# Designing a nanobody against a metal-sulfur cluster biosynthetic enzyme

The target, a metal-sulfur cluster biosynthetic enzyme from Actinomycetota (possibly one domain of it): MSTTSMSIEEEIRTAAGSVPDPEIRKTMAQLGMIDEVELREGGNAIIRYHLTSPLCPSPFAISIGKEIRRRVELVEGVTRATVEIRDHFIAKDIAAKVNEVEIAKDAPPWL

The starting nanobody, numbered sequentially along its chain: QVQLVESGGGLVQAGGSLRLSCAASGIVSSLSAVGWYRQAPGKERELVAGIDLDSGLTYYADSVKGRFTISRDNAKNTVYLQMNSLKPEDTAVYYCAAQNRYSPHYLYWGQGTQVTVSS

Predicted complex (target, then binder):
Amino acid sequence: MSTTSMSIEEEIRTAAGSVPDPEIRKTMAQLGMIDEVELREGGNAIIRYHLTSPLCPSPFAISIGKEIRRRVELVEGVTRATVEIRDHFIAKDIAAKVNEVEIAKDAPPWL
Amino acid sequence: QVQLVESGGGLVQAGGSLRLSCAASGIVSSLSAVGWYRQAPGKERELVAGIDLDSGLTYYADSVKGRFTISRDNAKNTVYLQMNSLKPEDTAVYYCAAQNRYSPHYLYWGQGTQVTVSS
């Protein structure tokens, strides 16, 4: 049943890390911006990320967070992804906006 | 494209107040947020207050919460930091920083203004 390739948590981290930063032209993994990955009971994934500055524009931070959720929710075994942005001056408001929407699995890759 | 000029720093006795100003000129519509940072000698620069220009949401570091107030005057393109109940620990160079809306990894910085709180 288990494969020799990756655990579910490793698949989640790879999915989250694959999200590109369109300005820098590198992925979140290449930039070292995925901080924590957690898989909880019921397939609930939590991903913590950061950006380059606590003042990064909220629409940009929200866009990155939503794309992380979309890709992580495509991982087999994940039922819902939530994200938390670290070290942002309005982190709670960003998290609320990112996590309040439902992400369809076959939705376009961008918002 | 944006220039920031801080003013209002100086020497004040503990318990006193100062009001810092950050005047922005240039393409100010490109700004999404303004923050006040401070840097004491031998320490890293830290964000002490911020305001999101779109939502009006504000932020304060725990060390200044309840004593400092950030506000803005859009007609003058100016953001203020009202600093009350000043402590010697607040002694630092204070920098205004403004976030470019369209370049998420770029901040404009002012030259800094010295605040010195004597005991």
């Amino acid at each position: 049943m288990s494969t020799t390739s990756m655990s579910i948590e490793e698949e989640i981290r790879t999915a989250a890390g694959s999200v590109p930063d369109p300005e820098i032209r590198k992925t979140m993994a290449q930039l070292g911006m995925i901080d924590e990955v957690e898989l909880r009971e019921g397939g609930n994934a939590i991903i913590r990320y950061h950006l380059t500055s606590p003042l990064c524009p909220s629409p940009f931070a929200i866009s990155i967070g939503k794309e992380i959720r979309r890709r992580v929710e495509l991982v087999e075994g994940v039922t819902r992804a939530t994200v938390e942005i670290r070290d942002h001056f309005i982190a709670k408001d960003i998290a609320a906006k990112v996590n309040e929407v439902e992400i369809a699995k076959d939705a376009p890759p961008w918002l | 494209q944006v220039q920031l000029v801080e003013s209002g720093g100086g020497l004040v006795q503990a318990g006193g107040s100062l009001r810092l100003s950050c005047a922005a000129s240039g393409i100010v519509s490109s700004l999404s947020a303004v923050g006040w940072y401070r840097q004491a000698p031998g320490k890293e620069r830290e964000l002490v207050a911020g305001i999101d220009l779109d939502s009006g949401l504000t932020y304060y570091a725990d060390s200044v919460k309840g004593r400092f107030t950030i506000s803005r005057d859009n007609a003058k393109n100016t953001v203020y930091l009202q600093m009350n109940s000043l402590k010697p620990e607040d002694t630092a160079v204070y920098y205004c920083a403004a976030q470019n809306r369209y370049s998420p990894h770029y901040l404009y910085w002012g030259q800094g203004t010295q605040v010195t709180v004597s005991s």

All structures and binding effects described here are predicted by computation, and none is measured in a laboratory.

## CDR1 and CDR2

The binder's Gly35, in CDR1, lies just within reach of the target's Leu55. What does G35R do to the starting design, the running best at the outset?

Prediction: The effect is strongly negative, and the change is dropped. The variant has no reliable binding pose, probably because a long, charged side chain cannot fit where glycine has none.

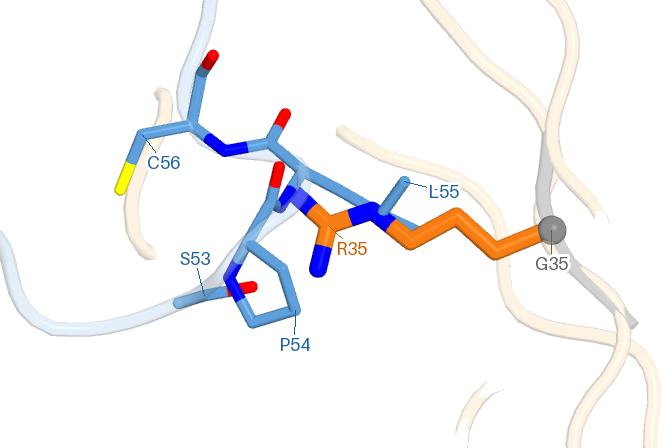
G35R overlaid on the earlier pose near target Ser53, Pro54, Leu55 and Cys56, with the old side chain gray, the new one orange and target residues blue. These views use one predicted model apiece and draw its polar contacts as dashes; the discussion ignores those that don't recur across predictions.

Binder Asp52, in CDR2, rests against target Phe89 and Ile90, while Tyr102, in CDR3, grazes target Glu23. How does D52I/Y102V fare?

Prediction: The pair is computed to be highly unfavorable and is set aside. No convincing complex emerges. Isoleucine might seem suited to hydrophobic neighbors, but aspartate may help shape CDR2; either change could be responsible.

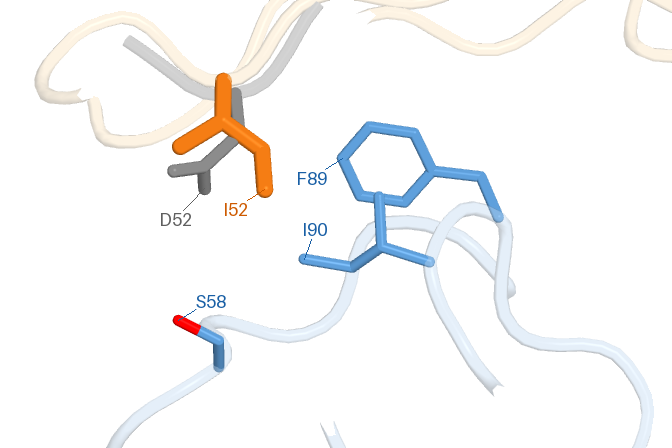
D52I overlaid on the earlier pose beside target Ser58, Phe89 and Ile90.

The binder's Leu57, also in CDR2, leans on the target's Ile90 and Asp93. What follows from L57G?

Prediction: The change is predicted to be harmful, so leucine stays. The pose becomes uncertain, likely because glycine offers nothing to cover Ile90.

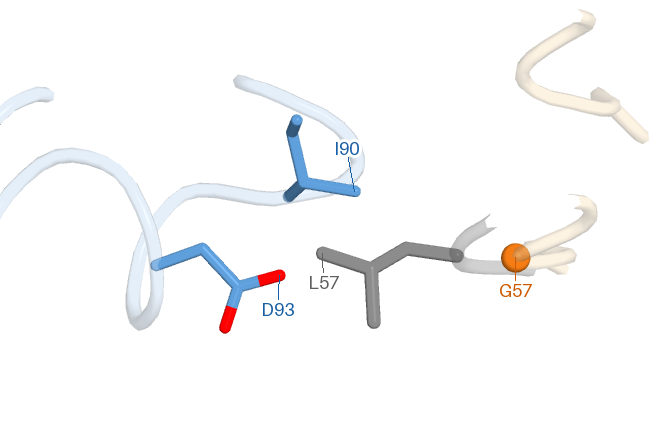
L57G with target Ile90 and Asp93.

## CDR3 and the loop around target Glu23

Binder Tyr102 makes only glancing contact with target Glu23. What happens with Y102W?

Prediction: The effect is about neutral, and the running best stands. Tryptophan finds no consistent partner on the target, suggesting that its larger ring lies outside the interface.

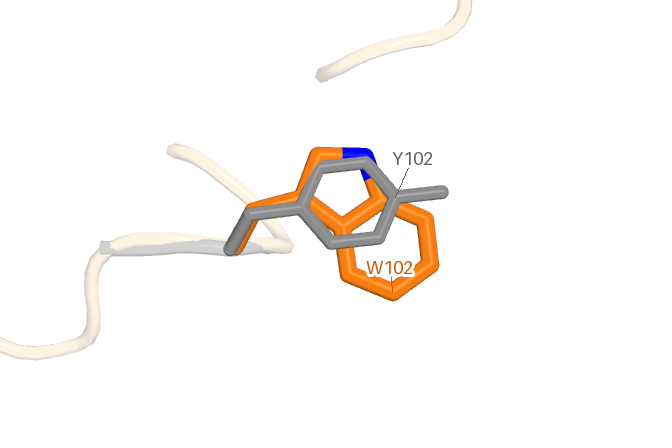
Y102W, with no target residue close enough to draw.

Next door, binder Ser103 also just brushes target Glu23. How does S103T compare?

Prediction: The effect is positive, and this variant becomes the running best. Thr103 holds no steady contact with the target, so contacts do not explain the gain. Its branched side chain might steady CDR3.

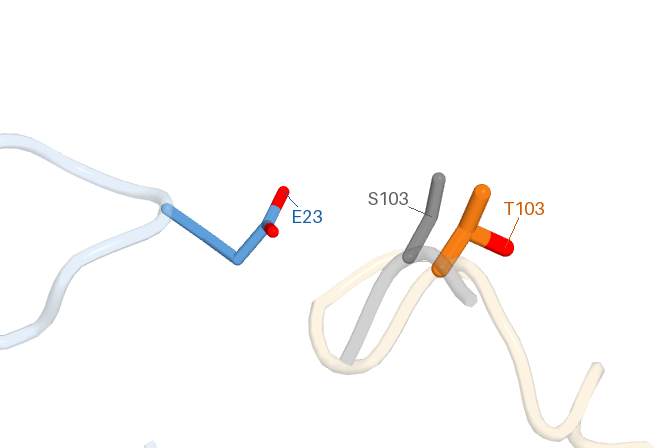
S103T beside target Glu23.

Binder Pro104 sits against target Glu23, Pro57 and Phe60, and Ile51, in CDR2, scarcely reaches target Phe89. What does I51L/P104M bring?

Prediction: The pair is predicted to be harmless but no improvement, and it is not kept. Leu51 remains marginal. Met104 reaches the target's Pro22, Glu23, Leu51, Cys56, Phe60 and Ile64, and both its backbone and Thr103 hydrogen-bond to Glu23. However, binder His105 loses its packing against target Thr52 and Phe60, which may cancel the benefit.

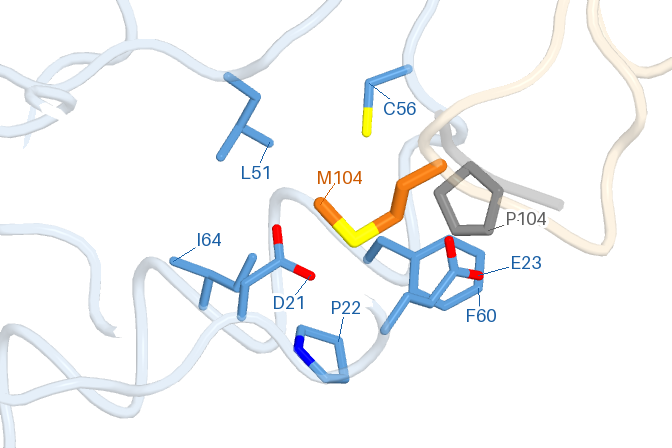
P104M among target Asp21, Pro22, Glu23, Leu51, Cys56, Phe60 and Ile64.

Binder His105 hydrogen-bonds to target Asp21 and Thr52 and nestles against both, along with Glu23, Ile24 and Phe60. What is the effect of H105R?

Prediction: It is computed to be unfavorable, and histidine stays. Arg105 forms a salt bridge with Asp21 and hydrogen bonds with Thr52 and Glu23, but no longer touches Phe60. With proline at binder position 104, the new charge pairing may not repay the lost packing.

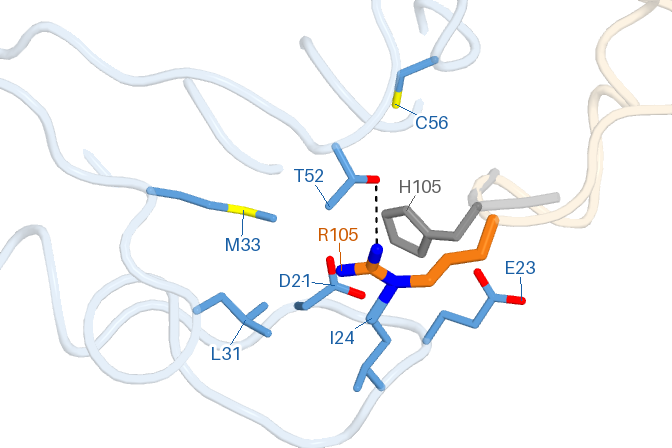
H105R near target Asp21, Glu23, Ile24, Leu31, Met33, Thr52 and Cys56.

Binder Pro104 still contacts target Glu23, Pro57 and Phe60. What does P104M do alone?

Prediction: It makes little difference, leaving the running best in place. Met104 again fills the largely hydrophobic site around target Phe60 and Ile64, the hydrogen bonds to Glu23 reappear, and the binder's framework Tyr37 meets target Pro54. Yet His105 loses packing against target Asp21, Thr52 and Phe60, so methionine and histidine seem to compete for room.

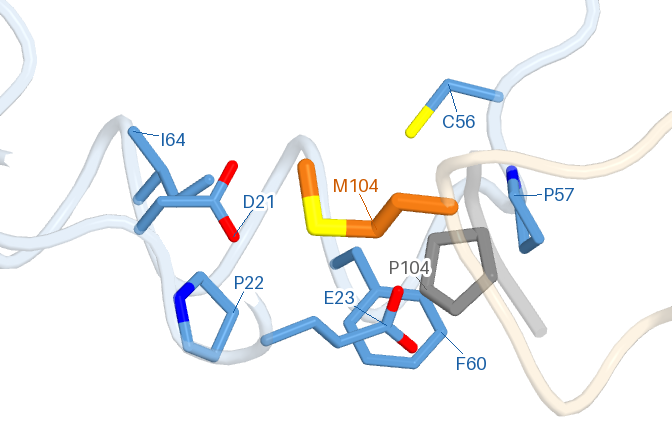
P104M with target Asp21, Pro22, Glu23, Cys56, Pro57, Phe60 and Ile64.

Binder Tyr59, in CDR2, lies against target Phe89, and Pro104 against Glu23, Pro57 and Phe60. Where does Y59F/P104R lead?

Prediction: The effect is negative, and neither change is adopted. Phe59 keeps the Phe89 contact. Arg104 makes salt bridges with target Asp21 and Glu23 but gives up the packing against Pro57 and Phe60. That trade may be costly, though the missing tyrosine hydroxyl could also matter.

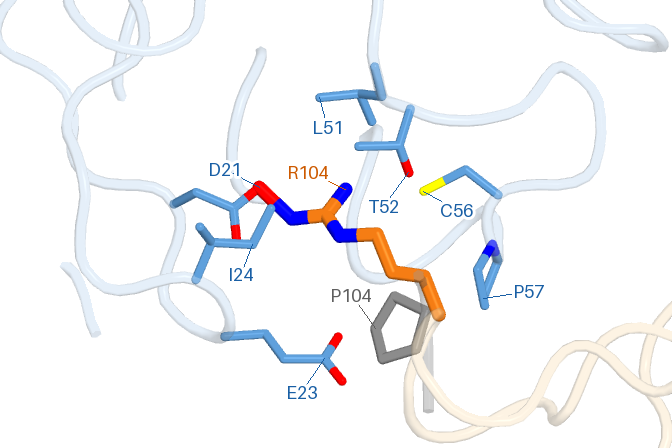
P104R near target Asp21, Glu23, Ile24, Leu51, Thr52, Cys56 and Pro57.

## Across the binding face

In the running best, Asp52 contacts target Phe89, and Ala97, at the base of CDR3, skims target Leu55. What comes of D52I/A97S?

Prediction: The pair is predicted to be very harmful and is discarded. No dependable pose is found. Both variants containing D52I fare badly, which casts suspicion on it, although neither isolates it.

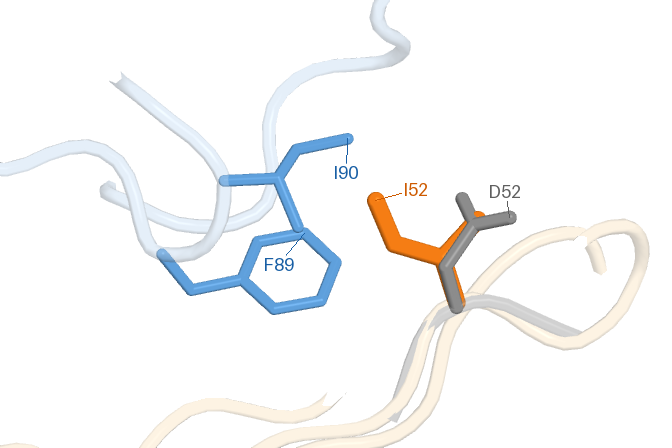
D52I overlaid on the earlier pose beside target Phe89 and Ile90.

Binder Pro104 touches target Glu23, Pro57 and Phe60, while His105 bonds to Asp21 and Thr52 and also contacts Glu23, Ile24 and Phe60. What happens with P104M/H105R?

Prediction: The effect is strongly positive, making this the running best. Met104 packs against the target's Pro22, Glu23, Leu51, Thr52, Cys56, Phe60 and Ile64, with backbone hydrogen bonds to Glu23 and Thr52. Arg105 forms salt bridges with both Asp21 and Glu23 and lies against Ile24 and Thr52. Binder Thr103 also hydrogen-bonds to Glu23.

Neither change helps alone, so the predicted gain belongs to the pair. Methionine plausibly takes over the hydrophobic packing, while flexible arginine reaches the acidic residues without competing for Phe60.

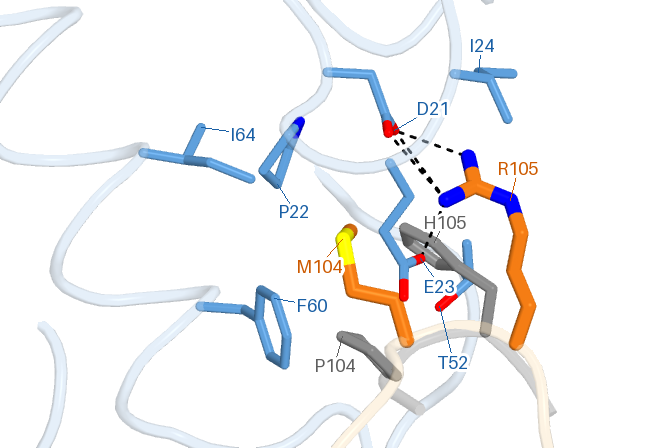
P104M/H105R with target Asp21, Pro22, Glu23, Ile24, Thr52, Phe60 and Ile64.

## The binder surface facing target Leu55, Phe89 and Ile90

In the binder's CDR1, Ala33 rests on target Phe89 and Gly35 grazes target Leu55. How does A33Q/G35N fare?

Prediction: The pair is computed to be very unfavorable and is not retained. The variant lacks a credible pose. Both changes add polar bulk beside hydrophobic target residues, and either could crowd them.

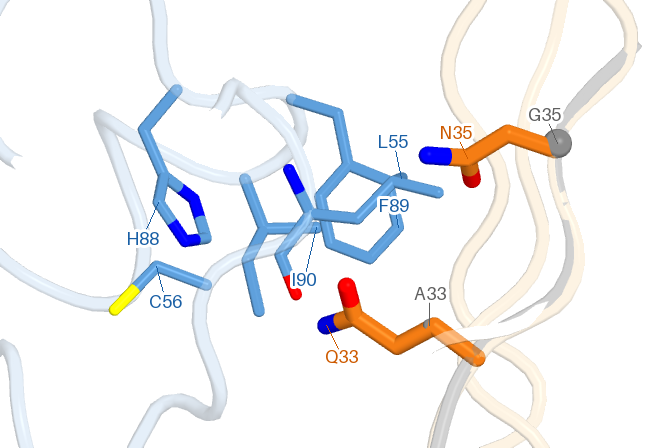
A33Q/G35N overlaid on the earlier pose near target Leu55, Cys56, His88, Phe89 and Ile90.

Binder Leu57 covers target Ile90 and Asp93. What does L57N do?

Prediction: The effect is sharply negative, so leucine remains. The complex cannot be placed with confidence. Asparagine is close to leucine in size but polar, suggesting that this contact needs hydrophobic character.

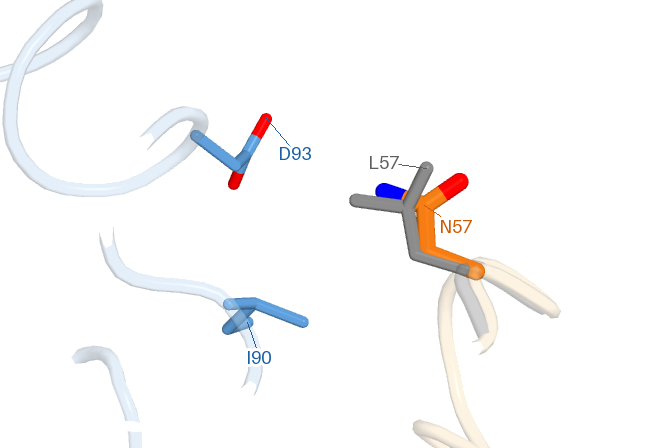
L57N overlaid on the earlier pose beside target Ile90 and Asp93.

Binder Leu57 contacts target Ile90 and Asp93, and Arg101, in CDR3, lightly touches target Pro57 and Phe60. What about L57G/R101T?

Prediction: The pair is predicted to be severely harmful and is dropped. Gly57 has no lasting target contact, while Thr101 stays peripheral. Losing leucine is the likelier cause, since L57G is unfavorable alone, but R101T may contribute.

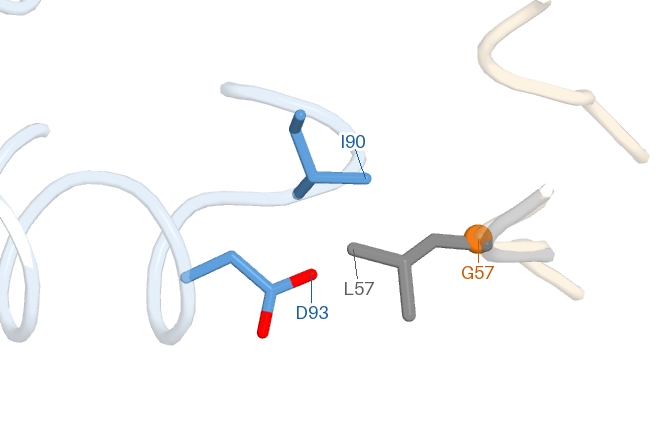
L57G near target Ile90 and Asp93.

The binder's Gly50, in CDR2, only just meets target Phe89. What results from G50W?

Prediction: The change is computed to be strongly unfavorable, and glycine stays. No trustworthy pose remains. Tryptophan probably occupies space that the target's Phe89 and Leu55 need.

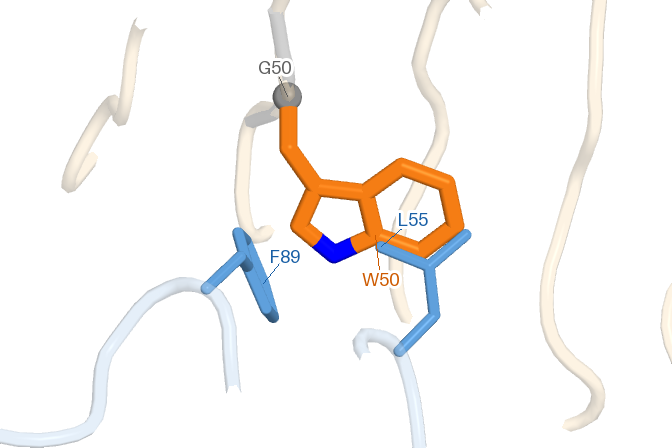
G50W overlaid on the earlier pose near target Leu55 and Phe89.

## CDR3 and its neighbors

Binder Thr103 hydrogen-bonds to target Glu23, and Arg105 pairs with Asp21 and Glu23 while touching Ile24 and Thr52. What is the outcome of T103V/R105P?

Prediction: The effect is heavily negative, and the running best is unchanged. The model settles on no reliable pose. Valine lacks the hydroxyl, and proline removes the charge and constrains the backbone. Either could undo the hold on the acidic loop.

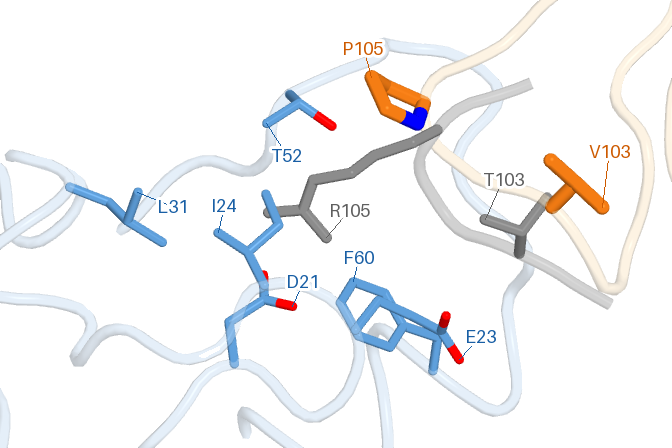
T103V/R105P with target Asp21, Glu23, Ile24, Leu31, Thr52 and Phe60.

Binder Ile51 is at the fringe of target Phe89, and Tyr102 at the fringe of Glu23 and Phe60. What does I51Y/Y102R do?

Prediction: The pair is computed to be roughly neutral and is not carried forward. Both new residues remain marginal, although binder Tyr37 gains contact with target Leu55. These positions probably tolerate variety because they contribute little to the interface.

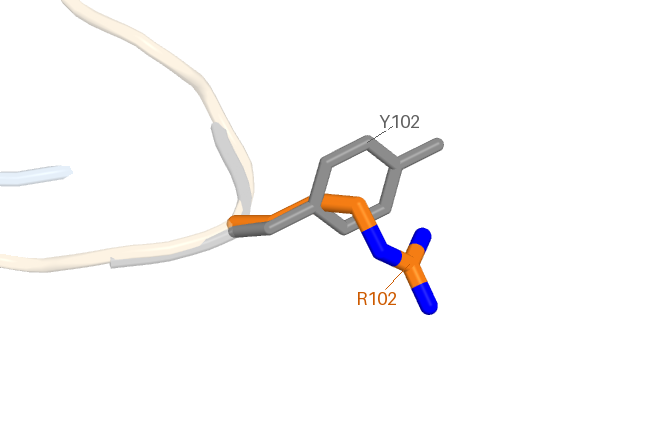
Y102R, with no target residue near enough to show.

Target Leu55 is grazed by binder Gly35 and packed against by Leu107, in CDR3. How does G35W/L107E turn out?

Prediction: The pair is predicted to be highly harmful and is set aside. It yields no well-defined complex. Crowding by tryptophan would fit the other variants that enlarge position 35, though this variant cannot separate that from L107E.

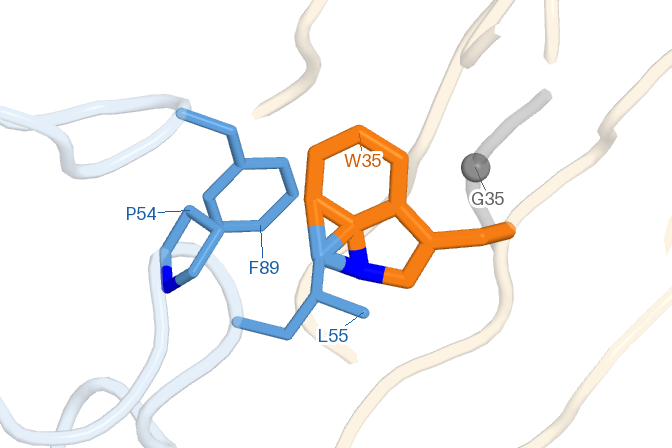
G35W near target Pro54, Leu55 and Phe89.

In the binder's CDR3, Gln99 lies against target Leu55 and Pro57, and Leu107 against Leu55. What does Q99H/L107E bring?

Prediction: The pair is computed to be favorable and becomes the running best. His99 keeps both contacts and adds target Cys56, while Glu107 trades Leu55 packing for a hydrogen bond to target Ser53. The ring may fit this loop more closely as the carboxylate secures its polar edge, but neither change can be credited separately. Glu107 is evidently acceptable here, which points toward G35W as the trouble in the previous variant.

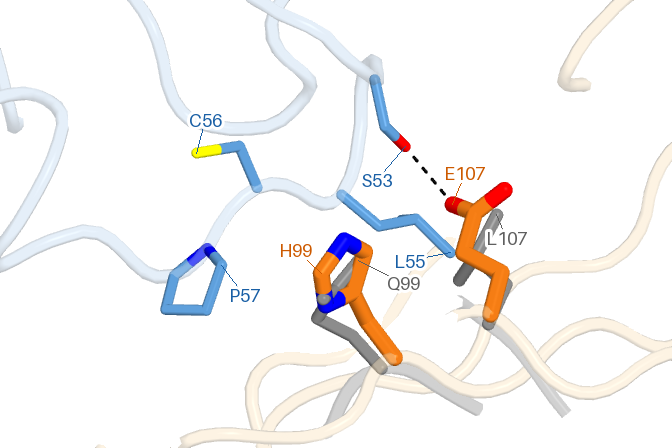
Q99H/L107E with target Ser53, Leu55, Cys56 and Pro57.

## What the target wants

The best design overall carries Q99H/S103T/P104M/H105R/L107E. It is predicted to be far more favorable than the start, with a confidently modelled interface.

Its sequence: QVQLVESGGGLVQAGGSLRLSCAASGIVSSLSAVGWYRQAPGKERELVAGIDLDSGLTYYADSVKGRFTISRDNAKNTVYLQMNSLKPEDTAVYYCAAHNRYTMRYEYWGQGTQVTVSS

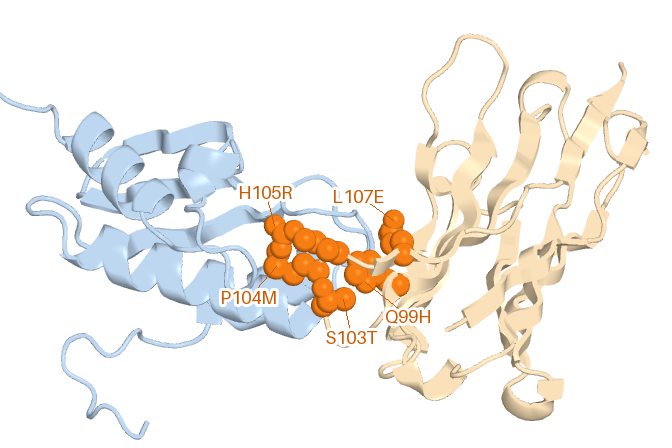
The whole final complex, with the target pale blue, the binder pale orange and side chains that differ from the start as orange spheres.

The predictions favor a CDR3 that combines packing with charge pairing. Binder position 104 wants a flexible hydrophobic side chain reaching target Leu51, Phe60 and Ile64, together with a long, positive one at 105 for target Asp21 and Glu23. Methionine and arginine deliver this only as a pair. Threonine at 103 adds a hydrogen bond to Glu23, and His99 with Glu107 suits the target loop from Ser53 to Pro57.

Elsewhere, the predictions favor hydrophobic Leu57 on the binder against target Ile90, and small residues at 33, 35 and 50, leaving room for target Leu55 and Phe89. Binder Leu47 also supports Leu55, and Asp52 and Tyr59 support Phe89. Positions 51 and 102 appear more forgiving.

They argue against bulk at binder positions 35 or 50 and against glycine or asparagine at 57. With less certainty, because these changes appear only in pairs, they also discourage isoleucine at 52, arginine at 104 and removing the polar groups at 103 and 105.